The target was a peptidase A1 domain-containing protein from the mayfly Cloeon dipterum, and the sequence used may represent just one of its domains. The site lay mostly on strands, with aromatic side chains among polar ones and loop residues at the margins. The binder was a nanobody. All structures and outcomes here were computed, and none was checked by experiment.

Target sequence: MSHKFWPFWHSHKEMDRSRSTQDLVRCSPNNHNAPYVGGMFNKSSCYVHPGYVHRNIGTTSFGTGYFVQENNQPVYEHREYYFLVGGDVSFRPFMQVAENLRFKVGCTKQNRPIYIGTMAINGQELSGPVVDGTCFVNYNGAVYFDKYNYKILALNEG

Starting nanobody: QVQLQESGGGLVQPGGSLRLSCAASGRGASINNMGWFRQAPGKGREFVASINTEIDYEDYTDSVKGRFTISRDNAKNTMYLQMNNLKPEDTATYYCARRPRGVLSNSESYYTHWGQGTQVTVSS

Folding the sequences together gives this model.
Amino acid sequence: MSHKFWPFWHSHKEMDRSRSTQDLVRCSPNNHNAPYVGGMFNKSSCYVHPGYVHRNIGTTSFGTGYFVQENNQPVYEHREYYFLVGGDVSFRPFMQVAENLRFKVGCTKQNRPIYIGTMAINGQELSGPVVDGTCFVNYNGAVYFDKYNYKILALNEG
Amino acid sequence: QVQLQESGGGLVQPGGSLRLSCAASGRGASINNMGWFRQAPGKGREFVASINTEIDYEDYTDSVKGRFTISRDNAKNTMYLQMNNLKPEDTATYYCARRPRGVLSNSESYYTHWGQGTQVTVSS
Repeated sequence: MSHKFWPFWHSHKEMDRSRSTQDLVRCSPNNHNAPYVGGMFNKSSCYVHPGYVHRNIGTTSFGTGYFVQENNQPVYEHREYYFLVGGDVSFRPFMQVAENLRFKVGCTKQNRPIYIGTMAINGQELSGPVVDGTCFVNYNGAVYFDKYNYKILALNEG
Repeated sequence: QVQLQESGGGLVQPGGSLRLSCAASGRGASINNMGWFRQAPGKGREFVASINTEIDYEDYTDSVKGRFTISRDNAKNTMYLQMNNLKPEDTATYYCARRPRGVLSNSESYYTHWGQGTQVTVSS
């Protein structure tokens, strides 16, 4: 019987100490080369802005994180970011997921919930925030969005 | 093919106003994801303003915030740039441009269709 629980944020600094990456949430569970779900904390907004981080090939180190903050602004973070860890969760088509099962990272200033979603861009599943039914992703400094064909991070059922 | 045509440029005194228009034509010529750029003599083309109507998003470069307003008229398939309190440094050729659906980058490299430009000159 699996133990159901939500994931949590873990600082990049602690991951640099070569802790196991087996518990890190990836943007695509069936692709071992997929980037990891990341987060950037912005003190002015008081919530973690979702994004993603690639592991550097052949190392235990991680590269630049790519995030989307408020007002759809792309942001890069080289060192001060977080990984999403653990949880009995998966990315599923958002239309198949009841709202109470969606992992919530915070709310906008207008009290609208923020979730984590993934989009396929150039053959990669990449993560970013979901706000008002729209998923946003920072791909190489350009913000992409999708209203219809994205997956959302949600608690597994059963 | 999408075709874009700017109009409304001209000569204006500092503090004056102009409204630029960008009419889009051709099959599938939507104005849902558009921008304005400008190019002063001897300079590169720079971002001015952009609009995305699917998500009600507008963005402006810092030097024009509070003075310029991007908008559109769906019935006329036309985008506008209202320019108020014009300054000599706003003198440039202004271009409208269209970027692919689902992209919000303000980099000119993401804009796939361009008009030919309209001249705005702000001079005493």

Residues are numbered sequentially along each chain, without an antibody numbering scheme. The site took in target N71 to Q73, T134, F136, Y139, the strand from A142 to F145, and K147. The starting nanobody, which served as the first baseline, reached it through CDR2 and CDR3.

The first candidate carried E54Q in CDR2, where the glutamate rested against target F145 and made a backbone hydrogen bond to K147. Predicted affinity decreased. The variant could not be placed reliably on the target, so its contacts were unknown. Glutamine keeps the shape of glutamate but drops the charge, which suggested that an acid was useful near the target's lysine.

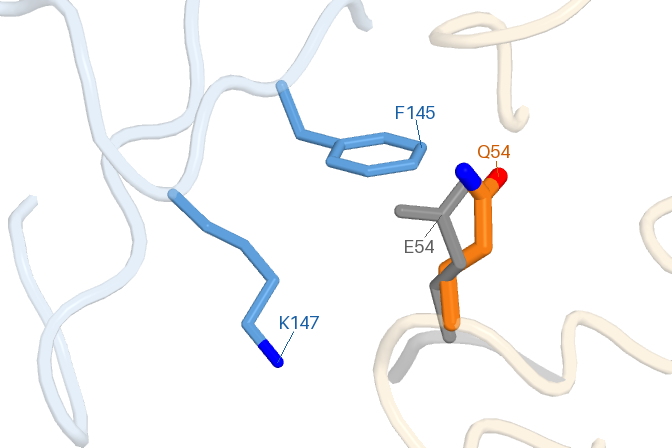
E54Q beside target F145 and K147, with the old side chain in gray, the new one in orange and target residues in blue. The close-ups each come from a single predicted structure, whose polar contacts are dashed; only those that persist from model to model count as bonds in the text.

E54F put an aromatic ring at the same position, replacing the glutamate next to target F145 and K147. This was predicted to be harmful, and again no dependable binding mode emerged. A ring might in principle have stacked on F145, but like glutamine it removed the negative charge, a possible cause of both results.

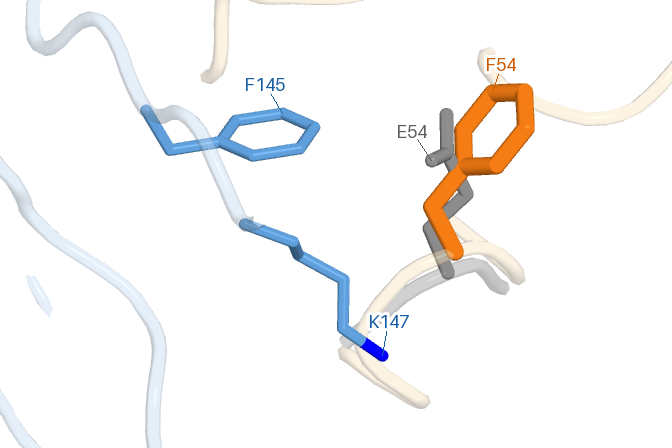
E54F with target F145 and K147.

The next candidate combined Y57D in CDR2 with S107D and Y111F in CDR3. Y57 lay against target N72 and hydrogen-bonded to Q73, while the other two residues had no lasting contact. Predicted affinity was lower, and the binder's placement was uncertain. A short aspartate would struggle to match the tyrosine's reach, although the three edits could not be judged separately.

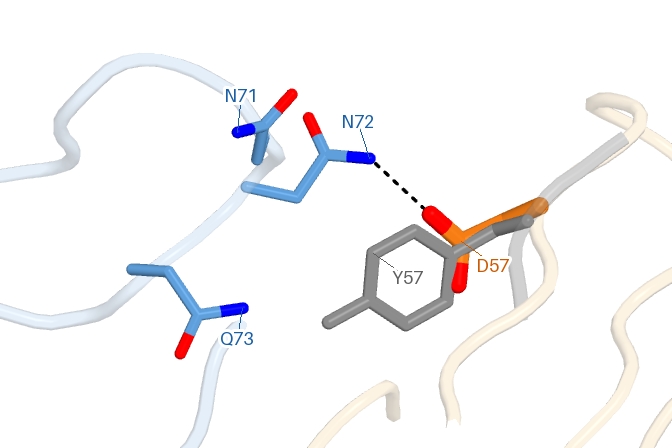
Y57D near target N71, N72 and Q73.

N52Q, I55F and G102M were then tried together. In the baseline, N52 touched target F145, I55 sat against F136 and F145, and G102 in CDR3 paired its backbone with that of F145. The result was a large predicted loss, with no trustworthy model of the complex. Every edit added bulk around the same phenylalanine, so crowding was a plausible explanation.

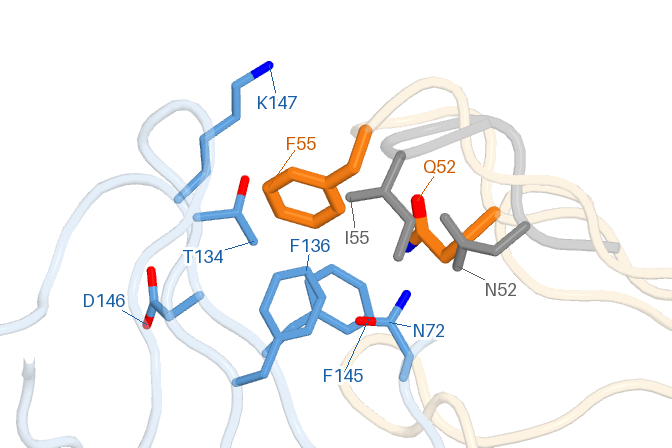
I55F and N52Q among target N72, T134, F136, F145, D146 and K147.

Another candidate made I55G, Y57R and Y110K, replacing the isoleucine on target F136 and F145, the tyrosine at N72 and Q73, and a CDR3 tyrosine that lay on A142. The modelled interface deteriorated sharply, and the binder found no convincing position. Glycine offers no side chain to bury, and flexible cations are poor substitutes for flat rings, so packing may have suffered in several places.

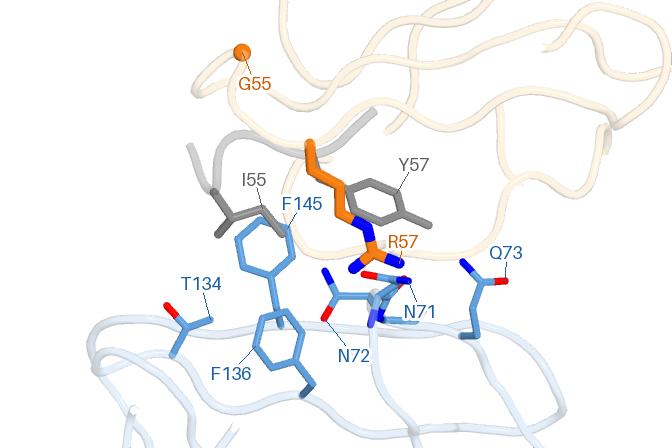
Y57R and I55G, overlaid on the baseline pose, with target N71, N72, Q73, T134, F136 and F145.

I55Y changed only the isoleucine that contacted target F136 and F145. Predicted affinity fell steeply. There was no reliable geometry to inspect, but this single edit showed that an aromatic neighborhood need not welcome another ring. Tyrosine was probably too large for the space, and its hydroxyl would have needed a partner.

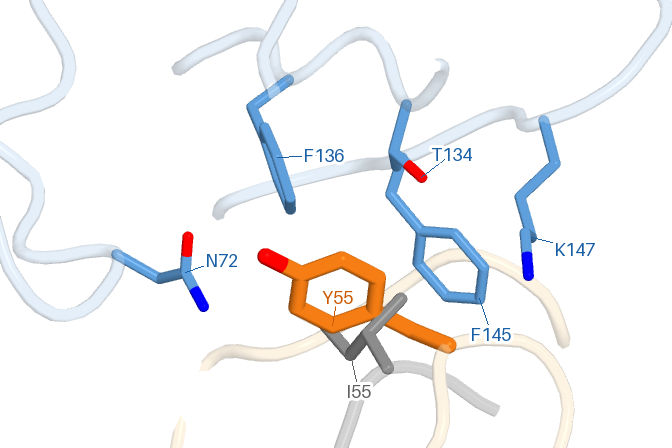
I55Y with target N72, T134, F136, F145 and K147.

G102P replaced the CDR3 glycine whose backbone hydrogen-bonded to the backbone of target F145. Predicted affinity increased, and this candidate became the baseline. The hydrogen bond survived and the proline ring now leaned on F145, while binder E54 lost its contact with that residue. Since proline has no amide hydrogen, the bond presumably used its carbonyl. The added packing, perhaps with a stiffer loop, could account for the gain.

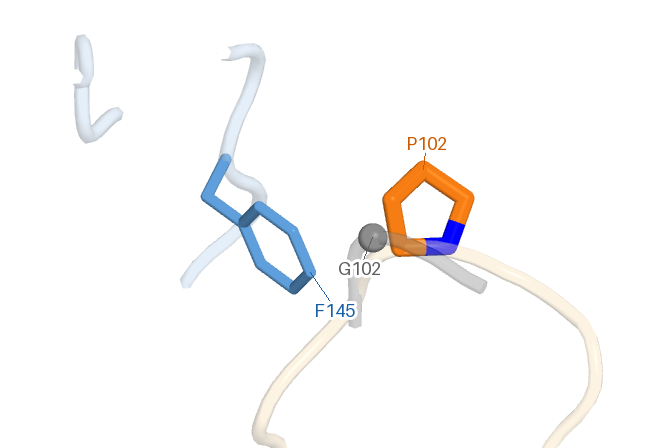
G102P next to target F145.

On the proline baseline, I55L swapped the isoleucine, which now touched target K147 as well as F136 and F145, for its isomer. Predicted affinity was much lower, and the complex could not be modelled with confidence. Leucine has the same volume but branches farther from the backbone, and that shape may have fitted poorly in this particular setting.

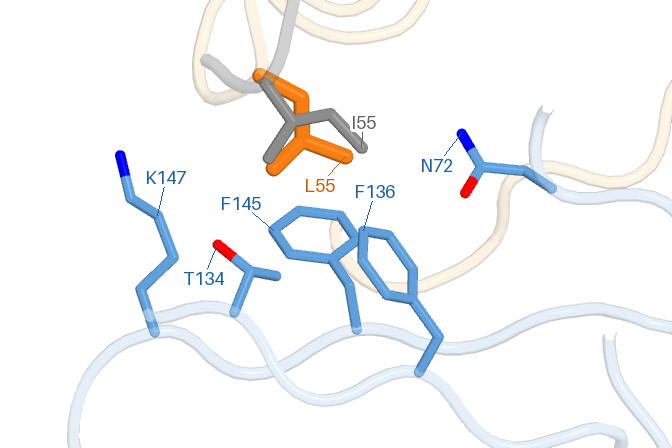
I55L with target N72, T134, F136, F145 and K147.

The following candidate joined I55L to E58T and P102G. I55 lay on target F136, F145 and K147, E58 in CDR2 only grazed N71, and P102 both packed against and hydrogen-bonded to F145. This was a predicted loss, though smaller than with I55L alone. L55 contacted F136 and F145, T58 made no persistent contact, and G102 kept the backbone bond, while binder E54 returned to F145. Leucine could therefore occupy the site in this background. The loss might have reflected the missing proline packing or either of the other edits.

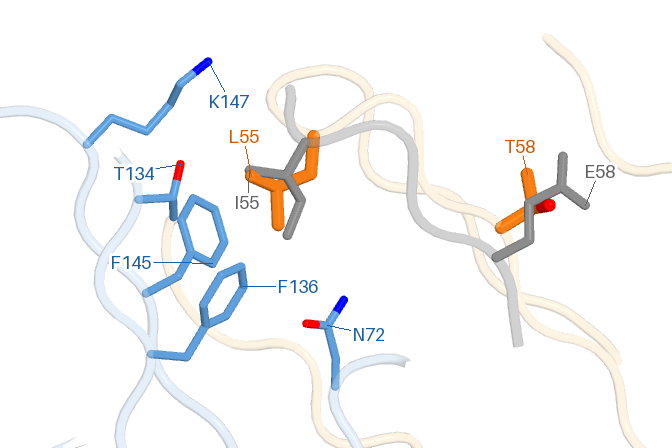
I55L and E58T with target N72, T134, F136, F145 and K147.

E54F, P102M and V103I came next. E54 held its backbone hydrogen bond to target K147, P102 sat on F145, and V103 in CDR3 rested on Y144. The combination was predicted to be very harmful and gave no credible pose. E54F had already lowered predicted affinity by itself in the starting design, and larger side chains along the target strand may have added to the cost.

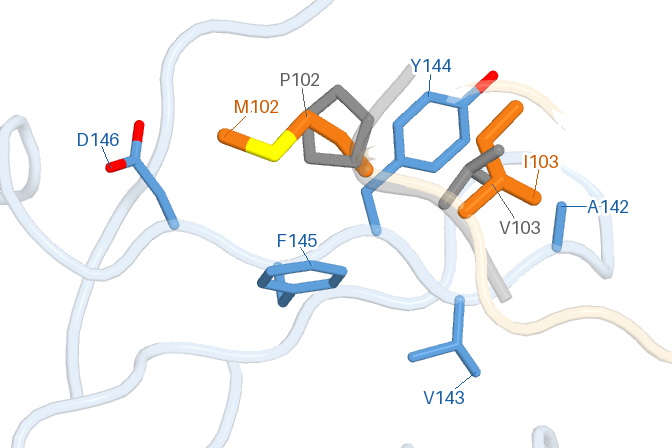
P102M and V103I along target A142, V143, Y144, F145 and D146.

E54R, I55E and Y57R rearranged the charges of CDR2, where E54 bonded to target K147, I55 touched F136, F145 and K147, and Y57 lay against N72. Predicted affinity decreased greatly, leaving the binding mode unresolved. An arginine near a lysine and a carboxylate against two phenylalanines were both chemically unattractive, but no one edit could be singled out.

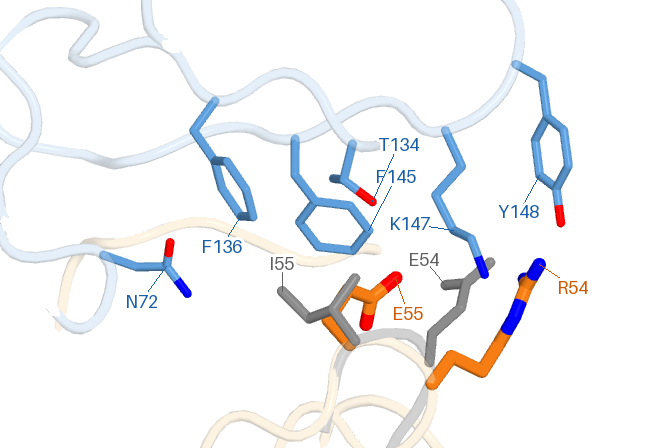
I55E and E54R, overlaid on the baseline pose, with target N72, T134, F136, F145, K147 and Y148.

Then I55L and P102G were combined with P100L in CDR3. As before, I55 contacted target F136, F145 and K147 and P102 engaged F145, whereas P100 had no regular partner on the target. The modelled interface improved, and all three edits passed into the new baseline. L55 packed against T134, F136 and F145, G102 retained the backbone bond, and L100 stayed clear of the target.

This design differed from the earlier I55L, E58T and P102G candidate only in having L100 and keeping E58, so the difference between them traced to one or both of those positions. Removing the proline at 100 may have let CDR3 settle differently, though the contacts did not establish that.

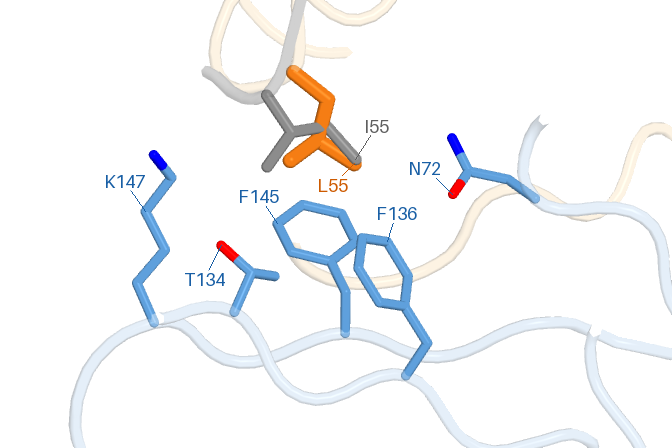
I55L, in the candidate with P100L and P102G, beside target N72, T134, F136, F145 and K147.

T53S, L55V and Y111F followed. Of the old residues, only L55 consistently touched the target, at T134, F136 and F145. The edits were predicted to be harmless but brought no clear gain, so the baseline stood. V55 kept both phenylalanines and no longer reached T134, while S53 and F111 remained off the interface. A smaller aliphatic side chain apparently sufficed here.

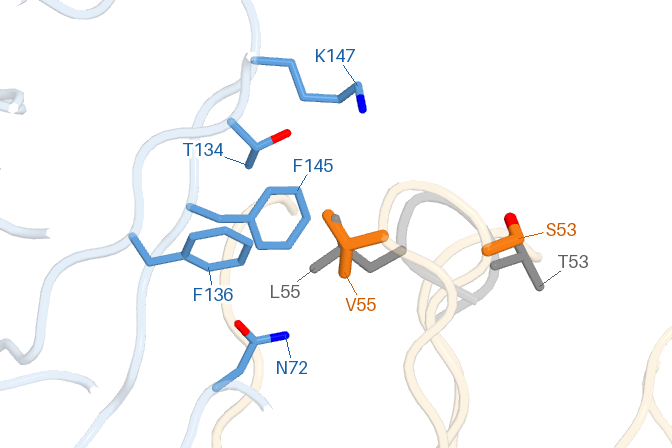
L55V and T53S with target N72, T134, F136, F145 and K147.

G102T added a side chain to the glycine that was backbone-bonded to target F145. Predicted affinity was lower. The bond persisted, and binder L55 and L104 even picked up contacts with target K147 and F136, respectively, so the contacts did not explain the decline. A branched threonine may have strained a backbone conformation accessible to both glycine and proline.

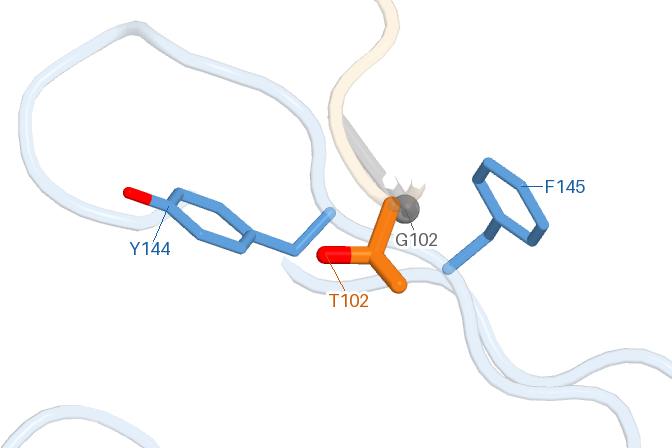
G102T beside target Y144 and F145.

N106R changed a CDR3 asparagine that had no stable contact with the target. It gave a predicted gain and was carried into the baseline. The arginine made no stable contact either, so the benefit had no direct structural explanation. An effect on loop conformation or longer-range electrostatics was possible.

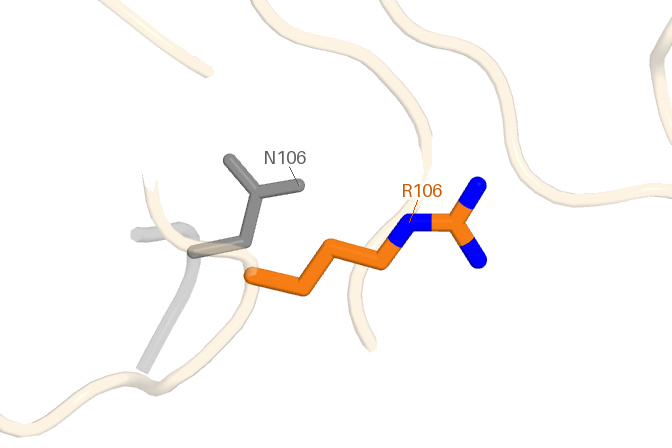
N106R, with no target residue close enough to be drawn.

L55N, G102R and L104F were applied to that baseline. L55 lay on target F136 and F145, and G102 was backbone-bonded to F145. L104 in CDR3 touched N72 and F145 and paired its backbone with V143. The modelled interface deteriorated markedly. R102 formed a salt bridge with target D146, F104 added contacts with F136 and V143, and both kept their backbone bonds. However, N55 only brushed N72 and F136, and binder E54 lost its bond to K147 while moving onto F145. Binder Y57 also came to touch N71. The new contacts seemed not to compensate for a disturbed CDR2, although the edits were not separated.

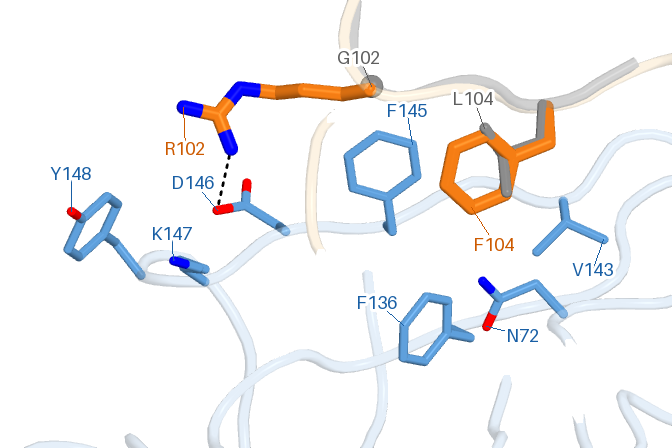
L104F and G102R with target N72, F136, V143, F145, D146, K147 and Y148.

The best design overall was the N106R candidate, which differed from the start by I55L, P100L and N106R. Its predicted affinity was much higher than that of the starting nanobody, and its interface was modelled with confidence.

Final nanobody: QVQLQESGGGLVQPGGSLRLSCAASGRGASINNMGWFRQAPGKGREFVASINTELDYEDYTDSVKGRFTISRDNAKNTMYLQMNNLKPEDTATYYCARRLRGVLSRSESYYTHWGQGTQVTVSS

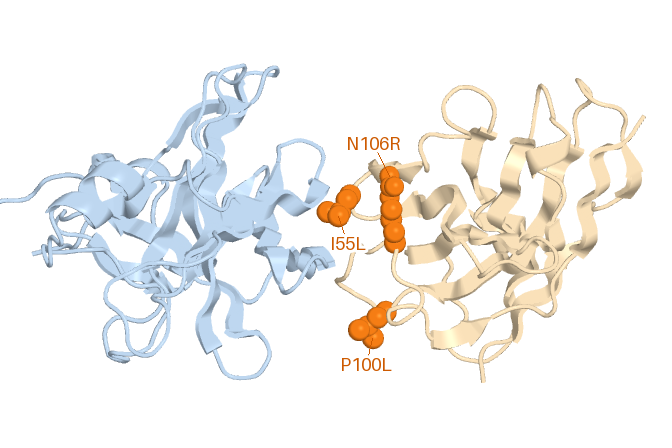
The final complex, with the target in pale blue, the binder in pale orange and the side chains that differ from the start as orange spheres.

Taken together, the predictions favored a binder that paired its CDR3 backbone with the target strand, G102 with F145 and L104 with V143, while covering the neighboring side chains. Binder V103 lay on target Y144, L104 on N72 and F145, S105 on A142, and Y110 on A142 and Y144. Position 102 suited glycine, or proline alongside I55. In CDR2, the preferred arrangement had N52 on target F145, a glutamate at 54 near K147, a tyrosine at 57 on N72, and an aliphatic residue at 55 against F136 and F145. Whether isoleucine, leucine or valine served at 55 appeared to depend on the rest of the binder. L100 and R106 belonged to the best design without steadily touching the target.

The predictions argued against tyrosine at 55, threonine at 102 and giving up the acid at 54. With less certainty, because those edits came in groups, they also disfavored phenylalanine, glycine or polar residues at 55, long side chains at 102, and charged replacements for the tyrosines at 57 and 110.